A tyrosine on a helix, with a phenylalanine and several lysines and glutamates for company, was the most distinctive residue of this site on UPF0292 protein AF_0905 from Archaeoglobus fulgidus.

Target sequence: MEDYKPFFEAIDELKEKSENGWVVVVEGKKDVRSLRAIGVSGEIVVFTGYASTADTLKDRKVIILTDSDAKGMEIEKGLVEALKTYGKIPDVEIKRKIFSNVRKEISKVEEISAFYEKISGIEL

Starting antibody Fv: VH: EVQLVQSGAEVKKPGSSVKVSCKASGGTFSDYAISWVRQAPGQGLEWMGRIIPIFGDANYAQKFQGRVTITADESTSTAYMELSSLRSEDTAVYYCARESYYRSSGYYFDYWGQGTLVTVSS VL: NFMLTQPHSVSESPGKTVTISCTRSSGSIADNYVKWYQQRPGSAPTTVIYEDNQRPSGVPDRFSGSIDSSSNSASLTISGLKTEDEADYYCQSYDSSTYHWVFGGGTKLTVL

The predicted pose of the binder on its target:
Amino acid sequence: MEDYKPFFEAIDELKEKSENGWVVVVEGKKDVRSLRAIGVSGEIVVFTGYASTADTLKDRKVIILTDSDAKGMEIEKGLVEALKTYGKIPDVEIKRKIFSNVRKEISKVEEISAFYEKISGIEL
Amino acid sequence: EVQLVQSGAEVKKPGSSVKVSCKASGGTFSDYAISWVRQAPGQGLEWMGRIIPIFGDANYAQKFQGRVTITADESTSTAYMELSSLRSEDTAVYYCARESYYRSSGYYFDYWGQGTLVTVSS
Amino acid sequence: NFMLTQPHSVSESPGKTVTISCTRSSGSIADNYVKWYQQRPGSAPTTVIYEDNQRPSGVPDRFSGSIDSSSNSASLTISGLKTEDEADYYCQSYDSSTYHWVFGGGTKLTVL
């Protein structure tokens, strides 16, 4: 059995920051539904493009939670660069913590809720 | 309405270069990557490379590395593809296409330019 | 670094159903989403399927996409064929190891 403690701790950190005004950026509506299912209650913004998304978020505390695959990393890199122009440093570490020990099982944010239910035994 | 308008057809001699432009309108240029795809007569689509204008970095297919340069000018919302050391087999229609985010898997090509025919003949 | 192989041509009668395959040579077809493009003669391609099985707005529901992990392939299925569906069809996927887009060789669909 894999040690999933770091995964659950990262999910708890995500939920806590979301409750405290951090905005979570995701790639799509399925990601929003997945995060709501595990109890992320704060604002979630869907990526609509580098400049447009960064402009929406320029005065906010931001967590970038794109997929843990090549495209998701590319979107993350571009958002980090775009937010730099406003002097903002988004949190990219929660994503690393969530996926670091589970990358063999899941790589997409939309998969988090089903995986969480599977390994916790909690029906969501 | 998003549109990608390319420069007109060109006739080139072998050994020369061509620079094709792709002007985007109806959207935020710095939101998207622009890819270049070519199609030789009677052949399939061949991806050449792309640029993400907000980075300024381009990424090229191995086949074209060293001969292609892709750039973007954010102030004019225009991407450019320059192919050097032209050969007769470079005769093709050259398309630009916008990679637009829609789902968690990244971009797909949601809008295409009309194509630019480049003919390389002696 | 992989290739996507499609049949060169397929044909079928109006009203019938056709399936176009797209087989990945190495790595798993499920590693990256598959897109499908339609290209009519003299025109730029347009997207008919993205994310394996999703349709852009305006694409009829008779176009569908699927993945078969056992054959390491994607499929585009067009039911209720119309003469206007006669076109070239290309699958496309992303090569995560090189950050490159890969197109299939294309399939010419003839509607008899």

Every complex described here was modelled, and every outcome was predicted from those models, not measured. Antibody residues carry HC or LC for the heavy or light chain and are numbered sequentially along each; residues without a prefix are the target's.

The starting Fv, the first parent, could not be placed reliably on the target. The first mutant carried HC S100G/R103H in CDR-H3, where neither original residue had assignable contacts. It ranked just as poorly, still without a dependable pose, and was dropped.

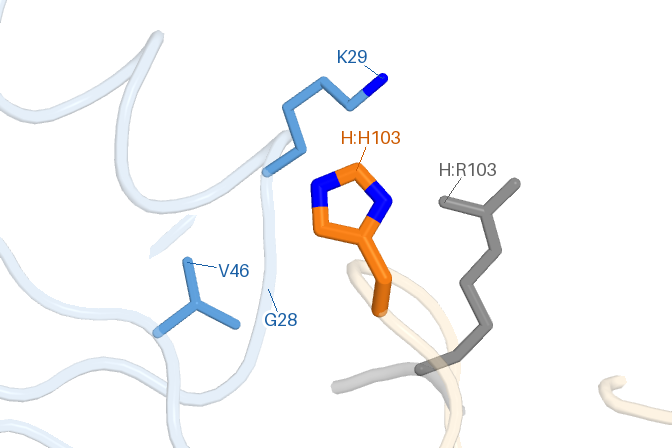
HC R103H near G28, K29 and V46, with the old side chain gray, the new one orange and target residues blue. Only one of the repeated predictions is pictured each time, with dashes for its possible hydrogen bonds; the text goes by what most predictions agree on, which may be fewer bonds.

HC S104P replaced another serine in that loop, likewise without defined partners. The ranking stayed equally low. Proline restricts the backbone, but here it did not settle the model into a pose.

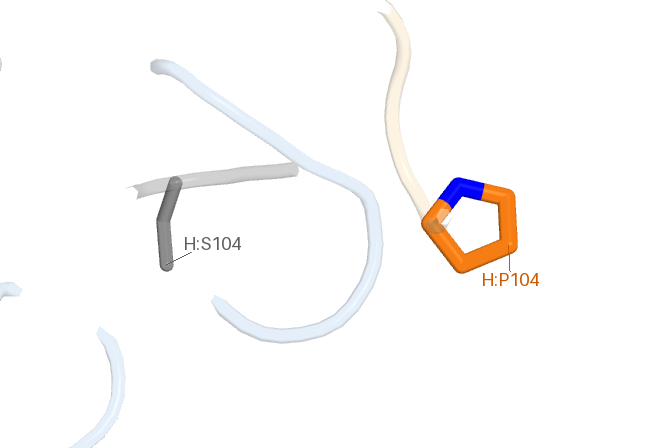
HC S104P, with no target residue close enough to draw.

HC S104D changed the same serine to aspartate. This was predicted to boost binding, and the mutant became the parent. A credible pose emerged, with the aspartate against G28 and K29 and hydrogen-bonded to the K29 backbone. A carboxylate is a good acceptor for backbone amides, which may have helped locate the loop.

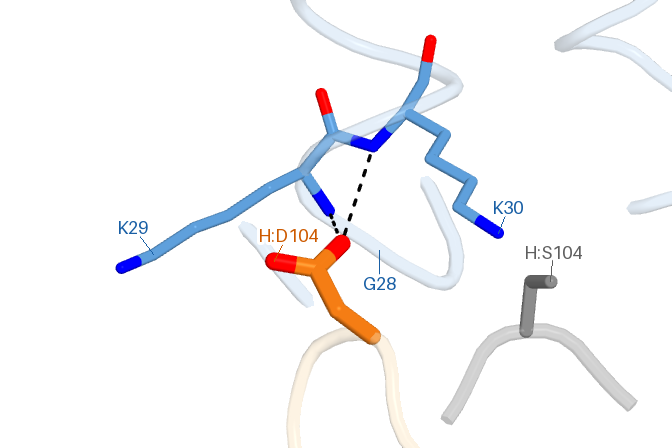
HC S104D beside G28, K29 and K30.

HC R103S/S105R with LC T98L replaced three residues that had no lasting contact with the target. The mutant ranked lower and was discarded. Its pose became uncertain again, leaving no contacts to show which replacement was responsible.

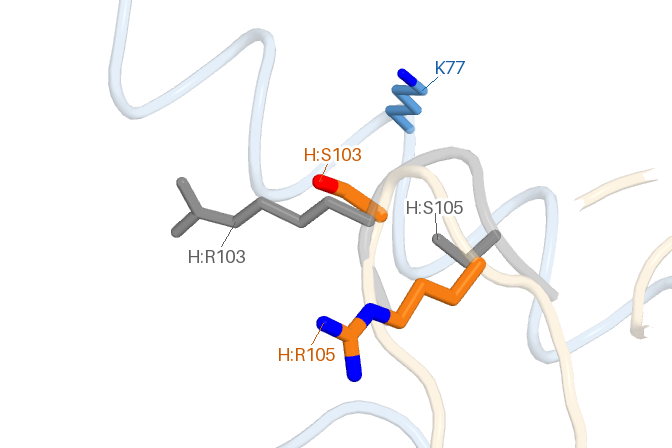
HC R103S/S105R, shown with K77.

In HC F55Y/D57E/Y107W, the original phenylalanine had rested on K77 and E81, the aspartate had no steady partner, and the tyrosine had lain against K71 and I75. The combination was computed to be strongly favorable, and all three replacements were carried forward. HC Y55 kept the same neighbors and HC E57 remained unengaged, while HC W107 lay against F47 and Y50. Elsewhere, HC Y101 reached I75 and HC R103 met K29, while K71 lost both a salt bridge to HC E99 and an awkward proximity to HC R50. Matching a broad indole to two aromatic rings was a plausible source of the gain, although no mutant isolated it.

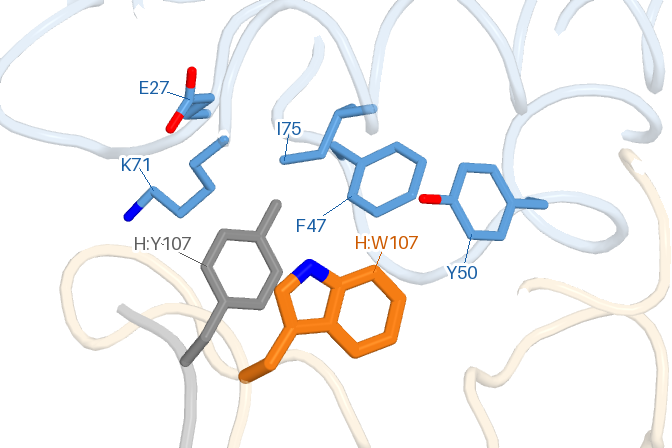
HC Y107W among E27, F47, Y50, K71 and I75.

HC S30Q/R103K altered a CDR-H1 serine whose backbone hydrogen-bonded to that of A51, and the arginine lying against the similarly charged K29. The pair was expected to hurt binding and was not kept. The backbone bond survived, and the lysine formed salt bridges with the target's D31, D67 and E110. However, HC Y101 lost its hydrogen bond to E27 and its packing there and at T48, perhaps a greater cost than the new charge pairs could repay.

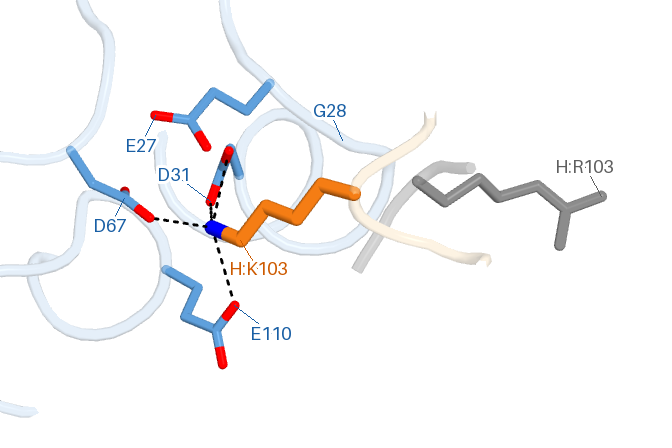
HC R103K with the target's E27, G28, D31, D67 and E110.

HC G27Y/S105R with LC N32D changed three positions that lacked steady contacts. This mutant ranked lower than the parent. Only the arginine engaged, bridging to the target's D31, D67 and E110 while approaching the positive K108. The pose shifted, and contacts from HC D31 to S52, HC I52 to E74 and HC Y55 to E81 disappeared. Reaching that acidic cluster again seemed to come at the expense of existing packing.

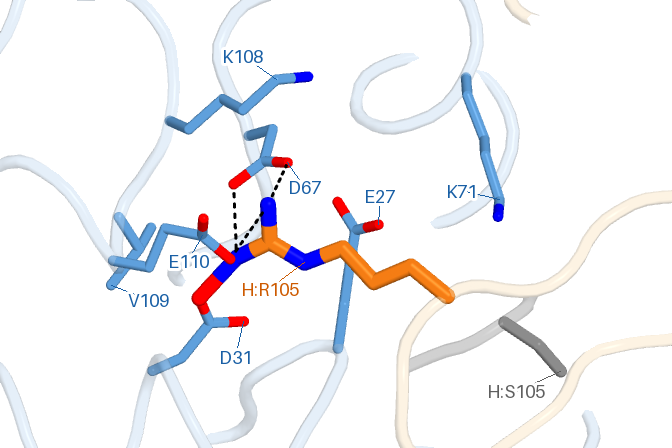
HC S105R with the target's E27, D31, D67, K71, K108 and E110.

HC S105R was then made alone, at the same unengaged serine. It was computed to be neutral, so the parent stood. This time the arginine found no stable partner, and some packing by HC D31 and HC Y101 lapsed. The arginine by itself was apparently insufficient to explain the earlier setbacks.

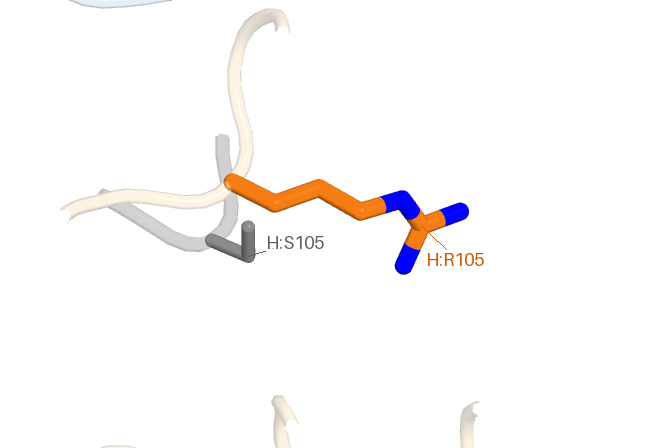
HC S105R, with no target residue within drawing distance.

HC A33H/R103S/S105R replaced a CDR-H1 alanine and the CDR-H3 serine, both free of steady contacts, along with the arginine beside K29. The ranking hardly moved, and the mutant was set aside. The histidine packed against Y50 and hydrogen-bonded to it, HC S103 only grazed its surroundings, and HC R105 stayed unengaged. Lost packing by HC Y101 and LC Y99 may have offset any gain.

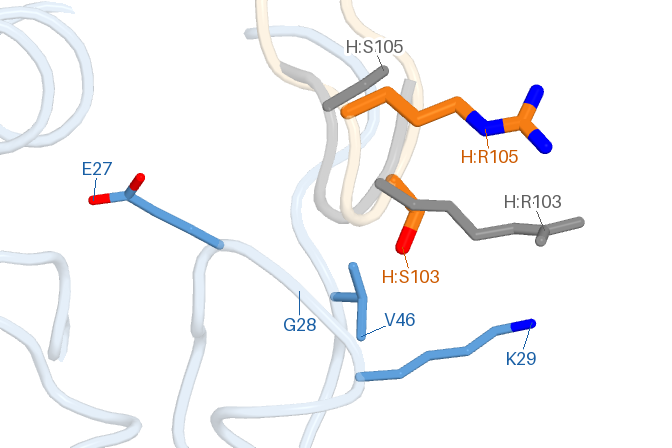
HC R103S/S105R near E27, G28, K29 and V46.

HC A33H alone changed just that noncontacting alanine. It ranked slightly higher and became the parent. The histidine again packed and hydrogen-bonded with Y50, while HC N59 gained a hydrogen bond to E74, HC W107 reached K71, and LC Y99 left E74. An imidazole offers both a flat face and polar nitrogens, probably suiting a tyrosine that alanine was too short to reach.

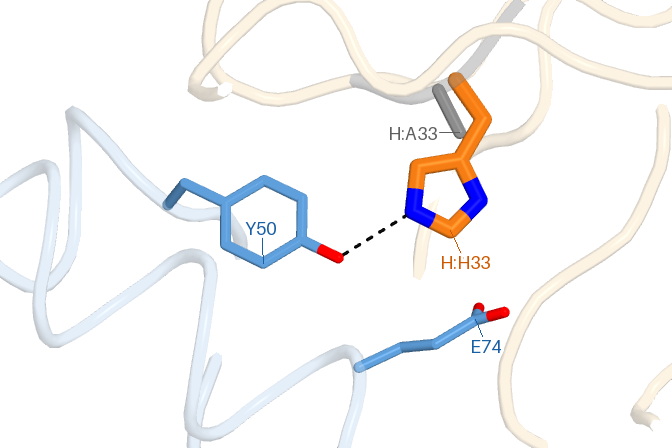
HC A33H with Y50 and E74.

LC Y99E replaced a CDR-L3 tyrosine that leaned on A70 and K71. Predicted binding was essentially unchanged, and the tyrosine stayed. The glutamate still touched A70 but sat near the negative E74, which lost its bond to HC N59. The contacts did not explain why this cost so little.

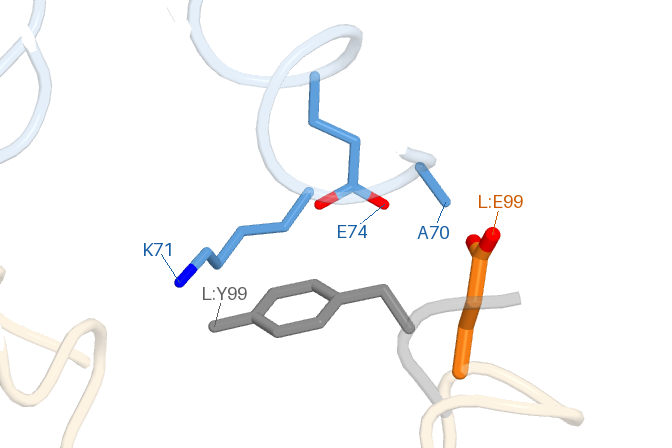
LC Y99E beside A70, K71 and E74.

HC S105R with LC T98L/H100G replaced a threonine that brushed A70 and E74, plus two residues without steady partners. The mutant ranked level with the parent and was not adopted. The arginine approached the positive K30, and neither new LC residue engaged. Fresh hydrogen bonds from HC D104 to E27 and LC Y94 to E74 may have balanced the HC contacts lost at E74 and T48.

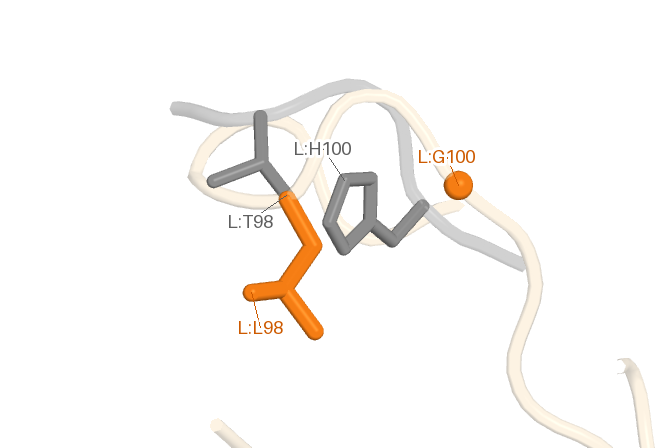
LC T98L/H100G, with no target residue near enough to show.

HC S105R with LC T98L changed the same free serine and lightly touching threonine while leaving LC H100 intact. It was predicted to diminish binding, though with some doubt, and the parent was retained. The arginine only skimmed K71, the leucine found no partner, and LC Y99 slipped off K71. Several other changes resembled those in the preceding mutant, so the reason for the difference was unclear.

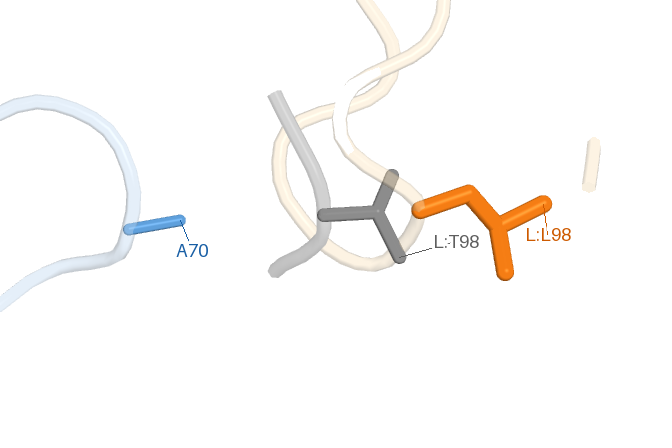
LC T98L near A70.

HC N59Y/D104G with LC H100G replaced the asparagine bonded to E74, the aspartate that touched G28 and held the K29 and K30 backbone, and an unengaged histidine. The result was computed to be about neutral, and none was kept. HC Y59 and LC G100 made no steady contact, but HC G104 formed a backbone hydrogen bond with E27, while LC N32 bonded to K71 and LC Y94 to E74. These alternatives may have compensated, suggesting that the aspartate was dispensable in this setting.

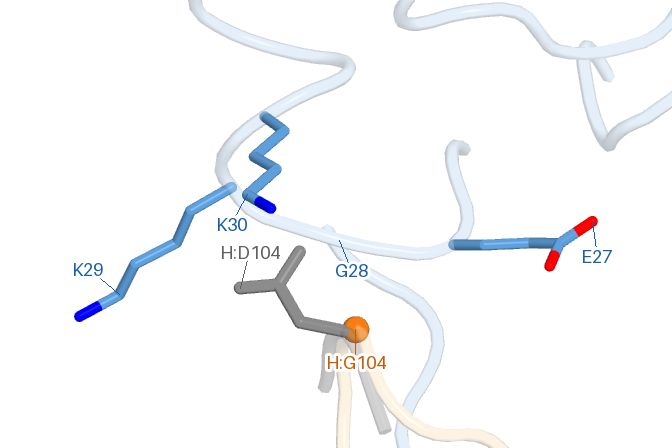
HC D104G with E27, G28, K29 and K30.

The best design overall was HC A33H/F55Y/D57E/S104D/Y107W with an unchanged LC. It ranked far higher than the starting Fv and had a confidently modelled interface.

Final sequences: VH: EVQLVQSGAEVKKPGSSVKVSCKASGGTFSDYHISWVRQAPGQGLEWMGRIIPIYGEANYAQKFQGRVTITADESTSTAYMELSSLRSEDTAVYYCARESYYRDSGWYFDYWGQGTLVTVSS VL: NFMLTQPHSVSESPGKTVTISCTRSSGSIADNYVKWYQQRPGSAPTTVIYEDNQRPSGVPDRFSGSIDSSSNSASLTISGLKTEDEADYYCQSYDSSTYHWVFGGGTKLTVL

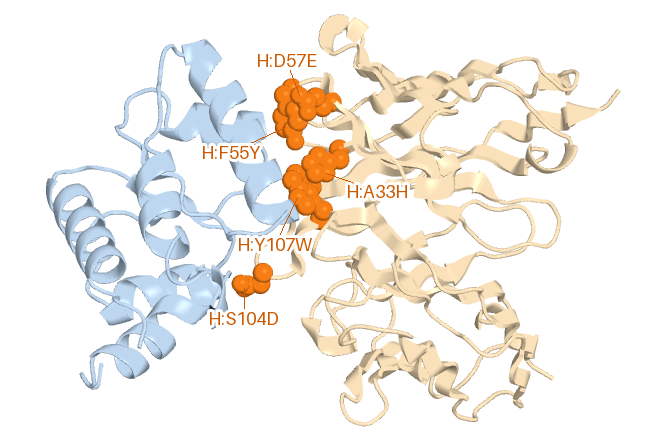
The final complex, with the target pale blue, the binder pale orange and side chains differing from the start as orange spheres.

Taken together, the predictions favored rings and hydrophobic side chains around F47 and Y50: tryptophan at HC 107, histidine at HC 33, isoleucines at HC 52 and HC 54, and tyrosine at HC 101, which also bonded to the E27 backbone. They favored small hydrogen-bonding partners for exposed target backbone, with HC D31 at Y50 to S52 and HC D104 at K29 and K30, although glycine was tolerated at HC 104 alongside other replacements. Along the helix bearing E74, the best model paired HC R50 with that glutamate and HC E57 with K77, and laid HC Y55 across K77, G78 and E81.

The models gave no reason to place arginine at HC 105, proline at HC 104 or leucine at LC 98. They disfavored the mutants in which a basic CDR-H3 residue reached the target's D31, D67 and E110 while established packing was lost.